# A nanobody against tRNA 2-thiouridine synthesizing protein A

The surface covered on this Rhodospirillaceae protein consisted mainly of an N-terminal loop and an exposed β-strand edge. All structures and binding effects described here were estimated by a computational model, and none was measured.

Target sequence: MTATDPPNADRTADRVLDARDLRCPLPVLRARKVLVGMEAGAVLEVCANDPASVEDFRRFCEQGAADLVAQHAEGDGLYRHWLRRRPA

Starting nanobody (VHH): EVQLVESGGGLVRAGGSLRLSCAASLRFSFSSNYNMGWFRQDPGKEREFVAAINSIDGSTSYPDSVKGRFTISKDNARNAVYLQMNNLKPEDTAVYYCAVWGTGGTRSFYLVYWGQGTQVTVSS

A model of the two together, with the target as the first chain:
């Protein structure tokens, strides 16, 4: 019997969007604008400090706007969301 | 929201032992199936996996660098995990982070919660 595979603790991204201190819906709107300008398959990291961003980005990706790669809730209240630009 | 509180770090001589603790907040209700574990990080480097334990079956995982020296255990009543570190070496010096992540289910398997970290320093 084995433990599950550990998550990738440190991820890289092609772009970083600082959305700290923004409230719903601004982080998602800003992320959509940035993603449109990125190449397909590229990864955007969004930094937020609103706990609601976890559910907001999950829904954003479920609706097909991007592929959800990972979400990290850091110990200092930072939330990091990695989103992959979908093919056009 | 899950909060993770680490404790037990400090300064220890090579060959010594140290026990880290991490308690998870009860305000977040995982499904009963999740993993807790430890990572460590030197300045300027990526966080390195150290140990994991599953909440349901208690299965554990370790990289070769710590196998036989480190032991992870859990206390379900306290919602806590522990890392017993024996035969410590200077290369074990790092900030140790507790982490919690989902093992399946639809909502939260992409999500990892991290603690703030606790410093372990092993002197020669």
């Amino acid at each position: 019997m084995t433990a599950t595979d550990p998550p990738n603790a440190d991820r890289t991204a092609d772009r970083v969007l600082d959305a700290r201190d923004l409230r719903c819906p601004l982080p998602v709107l800003r992320a959509r604008k940035v993603l449109v300008g990125m190449e397909a398959g590229a990864v955007l990291e969004v930094c937020a400090n609103d706990p609601a961003s976890v559910e907001d980005f999950r829904r954003f990706c479920e609706q097909g706007a991007a592929d959800l790669v990972a979400q990290h809730a850091e110990g200092d209240g930072l939330y990091r969301h990695w989103l992959r630009r979908r093919p056009a | 929201e899950v909060q993770l509180v680490e404790s037990g770090g400090g300064l220890v001589r090579a060959g010594g032992s140290l026990r880290l603790s991490c308690a998870a907040s009860l305000r977040f209700s995982f499904s009963s199936n999740y993993n807790m574990g430890w990572f460590r990080q030197d300045p300027g480097k990526e966080r390195e996996f150290v140990a994991a334990i599953n909440s349901i079956d208690g299965s554990t995982s370790y990289p070769d660098s710590v196998k036989g020296r480190f032991t992870i255990s859990k206390d379900n009543a306290r919602n806590a995990v522990y890392l017993q570190m024996n035969n410590l070496k200077p290369e074990d010096t790092a900030v140790y982070y507790c982490a919690v992540w989902g093992t399946g289910g639809t909502r939260s398997f992409y999500l990892v919660y991290w603690g703030q970290g606790t410093q372990v320093t092993v002197s020669s």

Numbering is sequential along each chain. In the starting model, the binder's third complementarity-determining region (CDR3) and adjoining framework ran along the target strand, with Tyr110, Val112 and Trp114 forming backbone hydrogen bonds to target Gln71, Ala73 and Gly75. Binder Phe39, Phe49 and Trp101 enclosed target Pro6 and Pro7, while binder Arg47 formed a salt bridge with target Glu74.

Each variant was made from the best design so far, called the baseline. Replacements always refer to the binder.

## 1. p.Asn35Ala/p.Phe109Trp/p.Tyr110Trp

With these replacements, the binder was predicted to grip the target more tightly than the starting design did. In CDR3, Phe109 had lacked stable contacts, whereas Trp109 lay against target Arg58, Leu68 and Val69. Trp110 traded target Leu68 for Met1, Asp5, Pro7 and Ala70, and added a backbone hydrogen bond to Val69. In CDR1, Ala35 met target Ala3.

The broad indole rings plausibly joined loop and strand into one binding surface, although no replacement was tested alone. All three were kept.

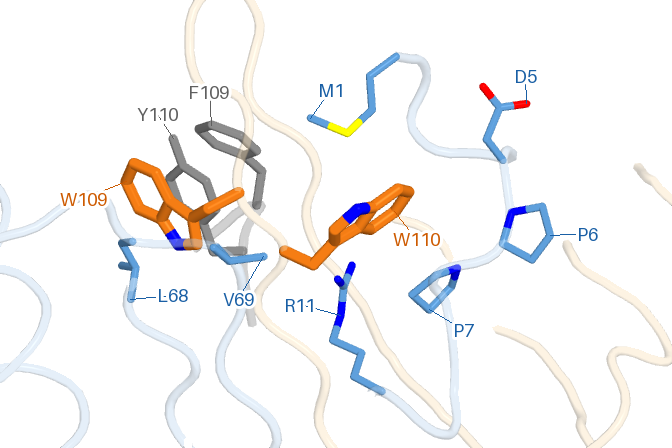
The replacements p.Phe109Trp and p.Tyr110Trp, with old side chains gray, new ones orange, and target residues including Pro7, Leu68 and Val69 blue. In every panel, a dashed line is a polar contact in that particular model; some don't hold up in repeat predictions, and the text doesn't count them.

## 2. p.Phe28Ser/p.Ser59Arg/p.Trp109Tyr

This combination probably left the binder holding the target more tightly, according to the model. Tyr109 retained target Leu68 and Val69 but gave up Arg58, suggesting that the smaller ring sufficed. Position 28 in CDR1 remained without lasting contact, and position 59 in CDR2 still only grazed target Thr4. The contacts did not explain the gain. This variant became the baseline.

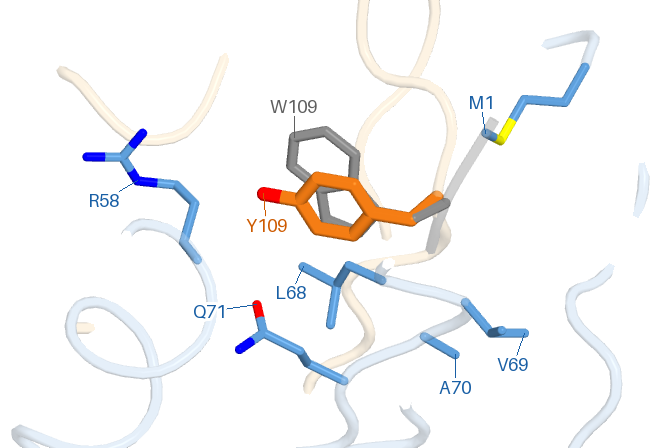
The replacement p.Trp109Tyr near target Arg58, Leu68 and Val69.

## 3. p.Arg59Lys/p.Tyr109Met

Once this variant was adopted, the modelled binder held the target far more loosely. Lys59 stayed as peripheral as arginine, but Met109 lost the ring's contacts with target Leu68 and Val69, and neighboring Trp110 left target Met1 and Pro7. A flexible chain may have braced this segment less well than a flat ring. The baseline was retained.

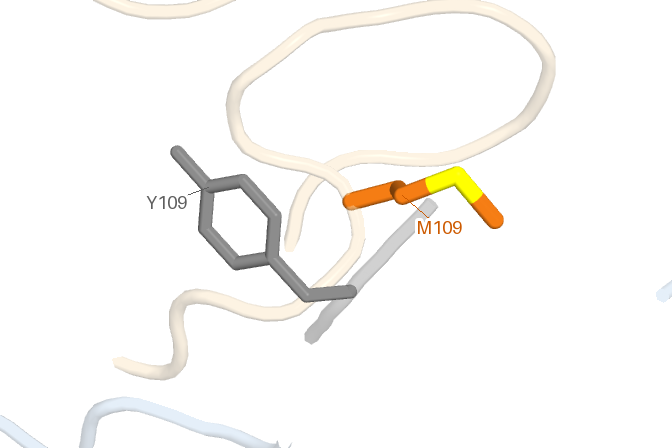
The replacement p.Tyr109Met, with the old binder superposed on the new pose.

## 4. p.Tyr109Trp/p.Trp110Glu/p.Val112Tyr

By the model's reckoning, this variant was a much weaker binder than the baseline. Trp109 regained target Arg58, and Tyr112 preserved valine's contacts. Glu110 kept its backbone bonds and formed a salt bridge with target Arg11, but surrendered the packing on Met1, Pro6, Pro7 and Ala70. An exposed ion pair may have been poor compensation for that nonpolar burial. The variant was discarded.

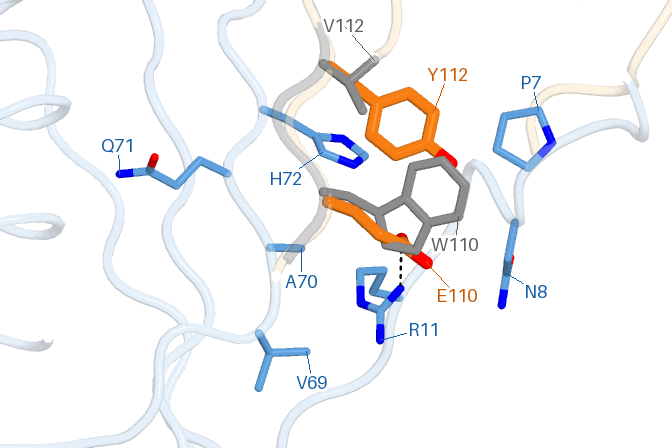
The replacements p.Trp110Glu and p.Val112Tyr beside target Pro7, Arg11 and His72.

## 5. p.Gly102Trp/p.Ser108Ile/p.Tyr109Arg

After these CDR3 replacements, the predicted grip was far looser, and the complex could not be modelled reliably. Gly102 and Ser108 had only brushed target Met1, whereas Tyr109 had covered Leu68 and Val69. A charge on that hydrophobic patch was a plausible, though unisolated, cause. None was kept.

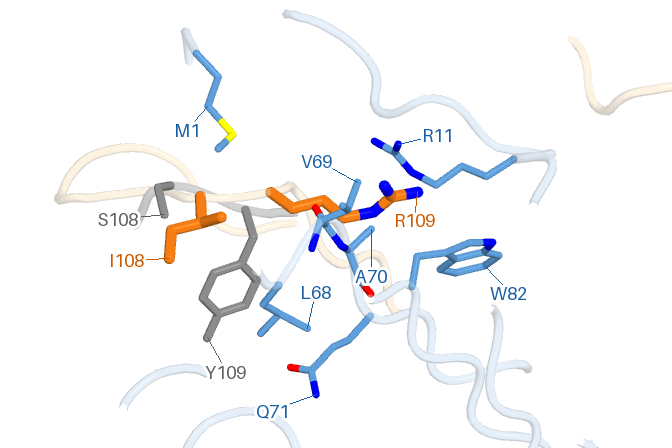
The replacements p.Ser108Ile and p.Tyr109Arg, superposed on the earlier pose near target Met1, Leu68 and Val69.

## 6. p.Ala35Met/p.Gly102Asn/p.Tyr109Asp

These changes probably left binding much weaker in the model, which found no dependable arrangement. Ala35 and Gly102 had lain at the fringe of the target loop. Aspartate, short and costly to dehydrate, seemed ill suited to replace Tyr109 over target Leu68 and Val69. The baseline stood.

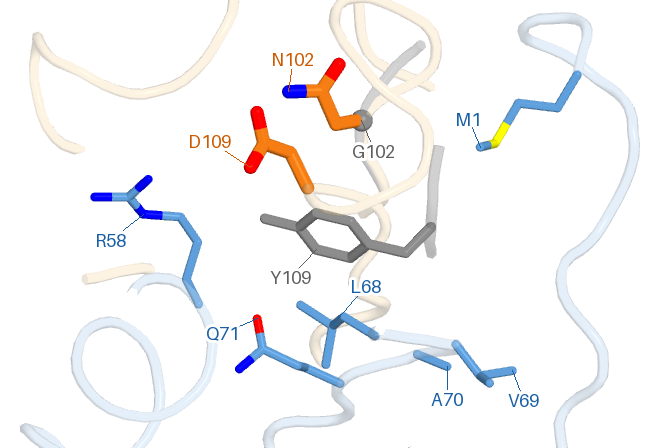
The replacements p.Gly102Asn and p.Tyr109Asp, overlaid on the earlier pose near target Met1, Leu68 and Val69.

## 7. p.Gly102Asp/p.Thr103Asn/p.Val112Ile

With this variant, the binder was expected to hold the target more loosely. Ile112 reproduced valine's packing on target Pro7 and His72 and its backbone bonds. Asp102 lost a faint contact with target Met1, while Asn103 skimmed Thr2 and Ala3. These small differences left the decline unexplained, and the variant was dropped.

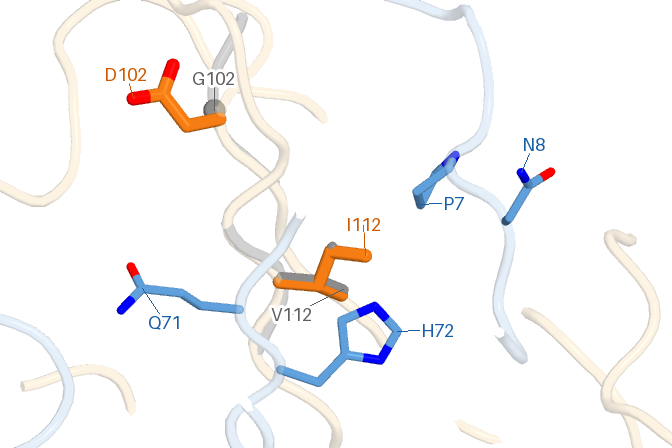
The replacements p.Gly102Asp and p.Val112Ile, shown with target Pro7, Gln71 and His72.

## 8. p.Thr103Val/p.Tyr109Phe/p.Trp110Tyr

The model rated this variant a weaker binder than the baseline. Val103 gained contact with target Thr4, but Phe109 no longer settled on Leu68 and Val69. Tyr110 lost tryptophan's packing and the backbone bond to target Val69. Both aromatic positions had reverted to their starting residues, and aromatic character alone appeared insufficient. The baseline was unchanged.

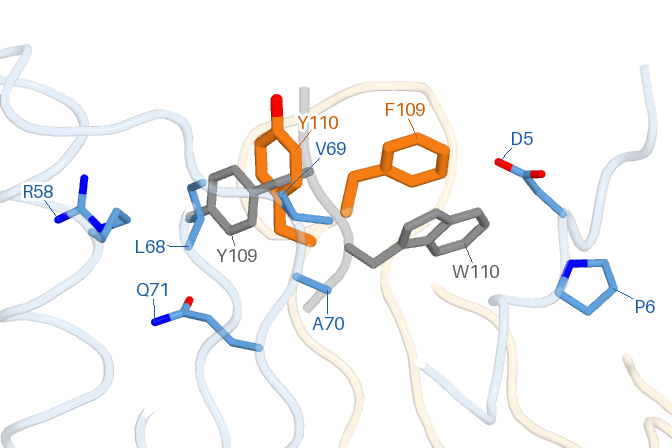
The replacements p.Tyr109Phe and p.Trp110Tyr near target Pro6, Leu68 and Val69.

## 9. p.Trp101Lys/p.Thr103Ser/p.Ser108Trp

Once these replacements were made, the computed grip was far looser and the binder's placement uncertain. Thr103 and Ser108 had been marginal, but Trp101 had rested on target Pro6 and Pro7 and hydrogen-bonded to the backbone of Ala3 and Asp5. Aromatic faces pack well against proline, an interaction that lysine presumably could not supply. The variant was set aside.

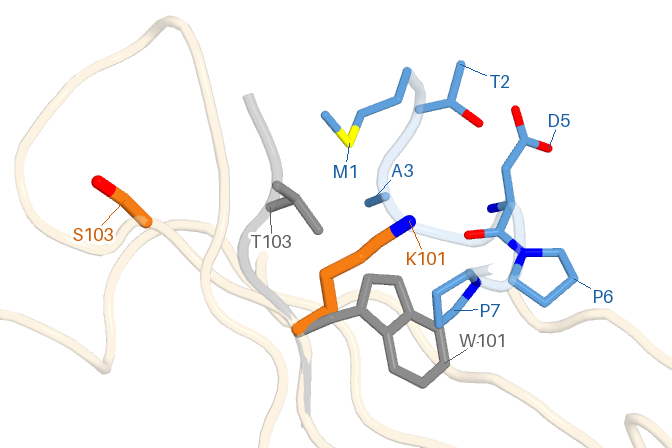
The replacements p.Trp101Lys and p.Thr103Ser, placed on the earlier pose beside target Ala3, Asp5, Pro6 and Pro7.

## 10. p.Ala52Gly/p.Arg107Ser

This pair probably left the binder attached far less tightly, by the model's estimate. Gly52 in CDR2 lost a slight contact with target Thr4, and Ser107 in CDR3 grazed Met1 as arginine had. Elsewhere, binder Tyr109 gained target Ala70 and Gln71 while Trp110 lost Ala70. Such shifts did not account for so large a decline. Neither replacement was kept.

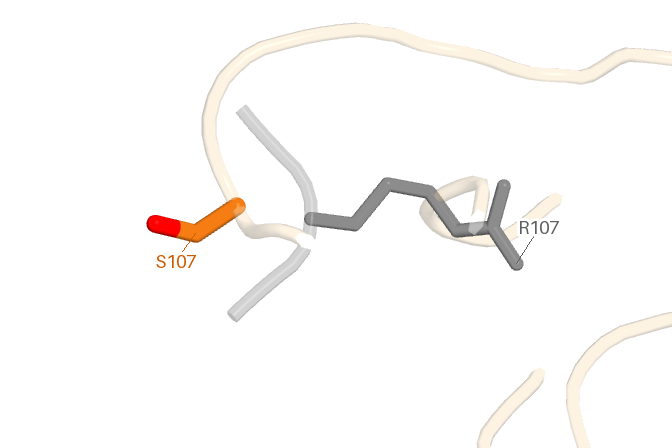
The replacement p.Arg107Ser, with no target residue near enough to be drawn.

## 11. p.Asn33Phe/p.Tyr109Ser/p.Val112His

With this variant adopted, predicted binding was much looser, and no trustworthy complex emerged. Asn33 in CDR1 had scarcely reached target Ala3. Serine removed the ring covering target Leu68 and Val69, while histidine put a polar ring where Val112 had met Pro7 and His72. Either could have unsettled the strand pairing. The baseline remained.

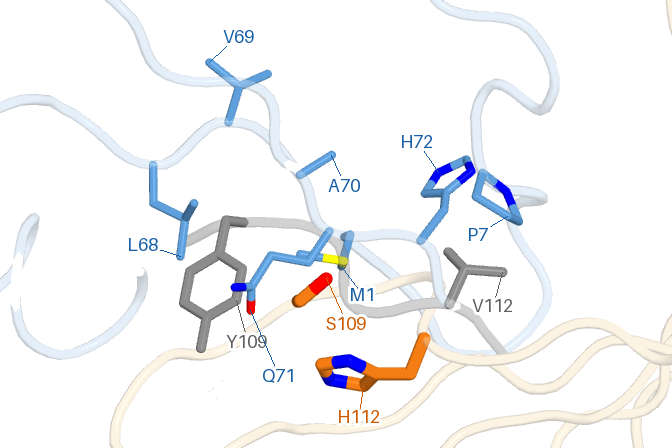
The replacements p.Tyr109Ser and p.Val112His, superposed on the earlier pose near target Pro7, Leu68, Val69 and His72.

## 12. p.Gly102Trp/p.Thr106Asn

By the model's reckoning, this variant was a stronger binder than the baseline. Neither new CDR3 side chain made lasting contact with the target. However, binder Arg107 now packed against target Asp5 and formed a salt bridge with it. Binder Tyr109 exchanged target Val69 for Ala70, and Trp110 released Met1 and Ala70.

The pair may have acted indirectly, by reshaping CDR3. The result also suggested that Trp102 was not in itself the problem in variant 5. Both replacements entered the baseline.

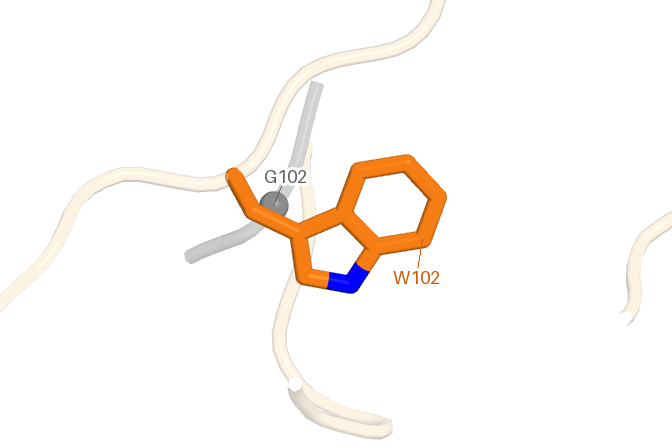
The replacement p.Gly102Trp, with no target residue within drawing range.

## 13. p.Ala52Ser/p.Val112Thr/p.Tyr113Asp

Following these replacements, the binder was predicted to grip far more loosely, with no well-defined orientation. Ala52 had packed against target Thr4, Val112 against Pro7 and His72, and Tyr113 against Ala73. All three became more polar, which probably made their burial less favorable. The variant was rejected.

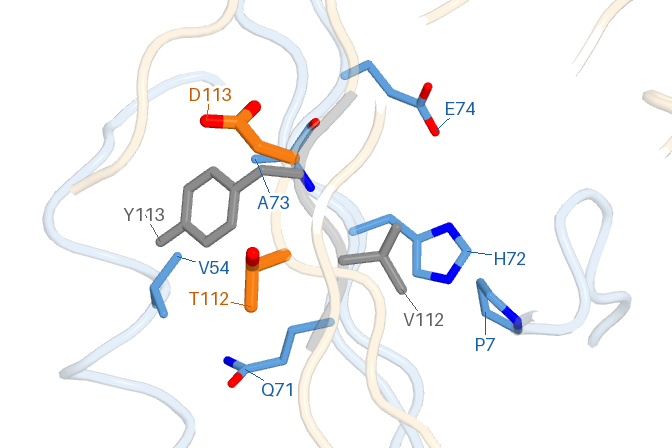
The replacements p.Val112Thr and p.Tyr113Asp, overlaid on the earlier pose beside target Pro7, His72 and Ala73.

## 14. p.Thr60Asn/p.Tyr109Leu/p.Leu111Gln

This combination probably left binding much weaker in the model, and the geometry was unresolved. Thr60 in CDR2 had been peripheral. Tyr109 had contacted target Leu68, Ala70 and Gln71, hydrogen-bonding to the last, a bond that leucine's side chain could not make. Glutamine at 111 also removed hydrophobic cover from target Gln71. The baseline was retained.

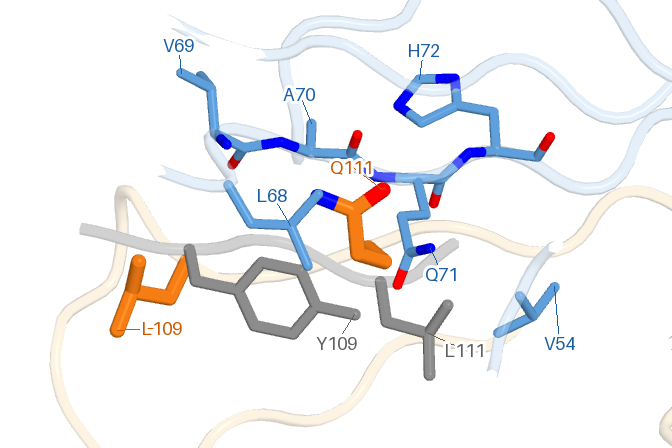
The replacements p.Tyr109Leu and p.Leu111Gln, placed on the earlier pose near target Leu68, Ala70 and Gln71.

## 15. p.Arg107Asn/p.Leu111Asp

In this variant, the modelled binder held the target far more loosely and could not be positioned with confidence. Neutral asparagine could not maintain Arg107's salt bridge with target Asp5, and aspartate introduced a charge where Leu111 had lain against target Gln71. Their shares of the loss could not be separated. Neither was carried forward.

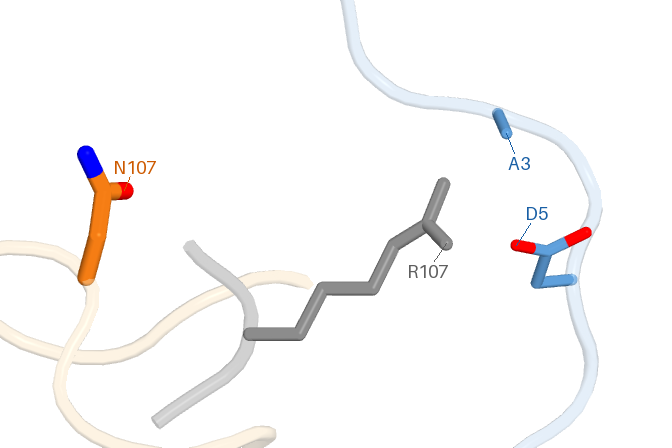
The replacement p.Arg107Asn, superposed on the earlier pose near target Ala3 and Asp5.

## 16. p.Asn54Leu/p.Tyr109Val/p.Tyr113Met

The model judged this variant a far weaker binder than the baseline. Leu54 in CDR2 made closer contact with target Ala3 and Thr4. Val109 reached target Leu68 and Val69 but lost Ala70 and Gln71, including the hydrogen bond, and Met113 only brushed Ala73. Hydrophobic side chains apparently did not make up for the two tyrosine rings. The baseline stood.

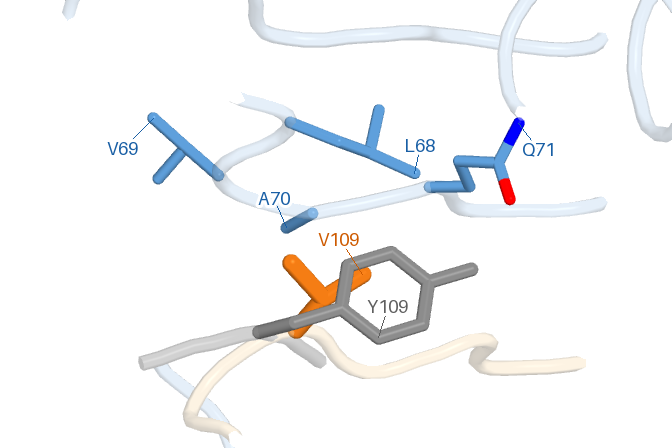
The replacement p.Tyr109Val beside target Leu68, Val69, Ala70 and Gln71.

## 17. p.Asn33Leu/p.Val112Leu

With these replacements, the predicted grip was far looser, and no reliable complex was obtained. Asn33 had lacked persistent contacts, whereas Val112 had paired with target Gln71 and Ala73 and packed on Pro7 and His72. Leucine lacks valine's strand-favoring β-branch, but Tyr112 had preserved the pairing without one, so the cause remained uncertain. The variant was discarded.

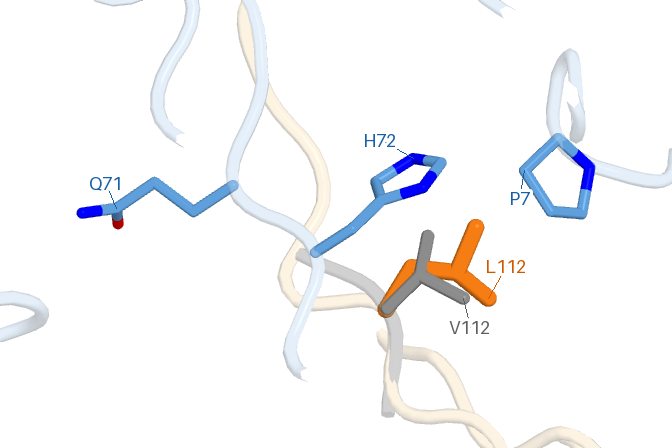
The replacement p.Val112Leu, overlaid on the earlier pose near target Pro7, Gln71 and His72.

## The resulting design and the target's preferences

Variant 12 was the best overall, with a confidently modelled interface and far stronger predicted binding than the start. It carried p.Phe28Ser/p.Asn35Ala/p.Ser59Arg/p.Gly102Trp/p.Thr106Asn/p.Phe109Tyr/p.Tyr110Trp.

Final sequence: EVQLVESGGGLVRAGGSLRLSCAASLRSSFSSNYAMGWFRQDPGKEREFVAAINSIDGRTSYPDSVKGRFTISKDNARNAVYLQMNNLKPEDTAVYYCAVWWTGGNRSYWLVYWGQGTQVTVSS

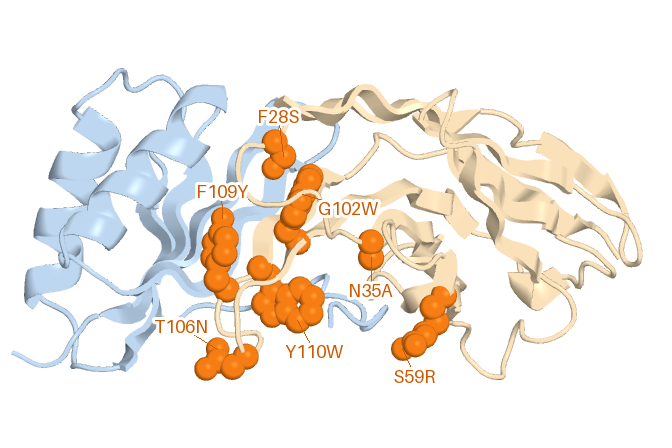
The final complex, with the target pale blue, the binder pale orange, and side chains differing from the start as orange spheres.

The predictions favored a binder that paired its backbone with the target strand through positions 110, 112 and 114 while enclosing target Pro6 and Pro7 in aromatic rings, notably Trp101 and Trp110. At binder position 109 they favored tyrosine over the target's Leu68–Gln71 stretch, with tryptophan also serviceable. Compact Val112 and hydrophobic Leu111 and Tyr113 completed the strand contact. Positive charges complemented the acidic rim, with binder Arg107 meeting target Asp5 and binder Arg47 meeting Asp10 and Glu74.

Because replacements always came in groups, these preferences remained inferences. The predictions argued against nonaromatic residues at 109, charges in place of Trp101 or Trp110, loss of Arg107, and polar side chains along 111–113. Every variant that replaced Val112, even with another hydrophobic residue, was predicted to bind more weakly.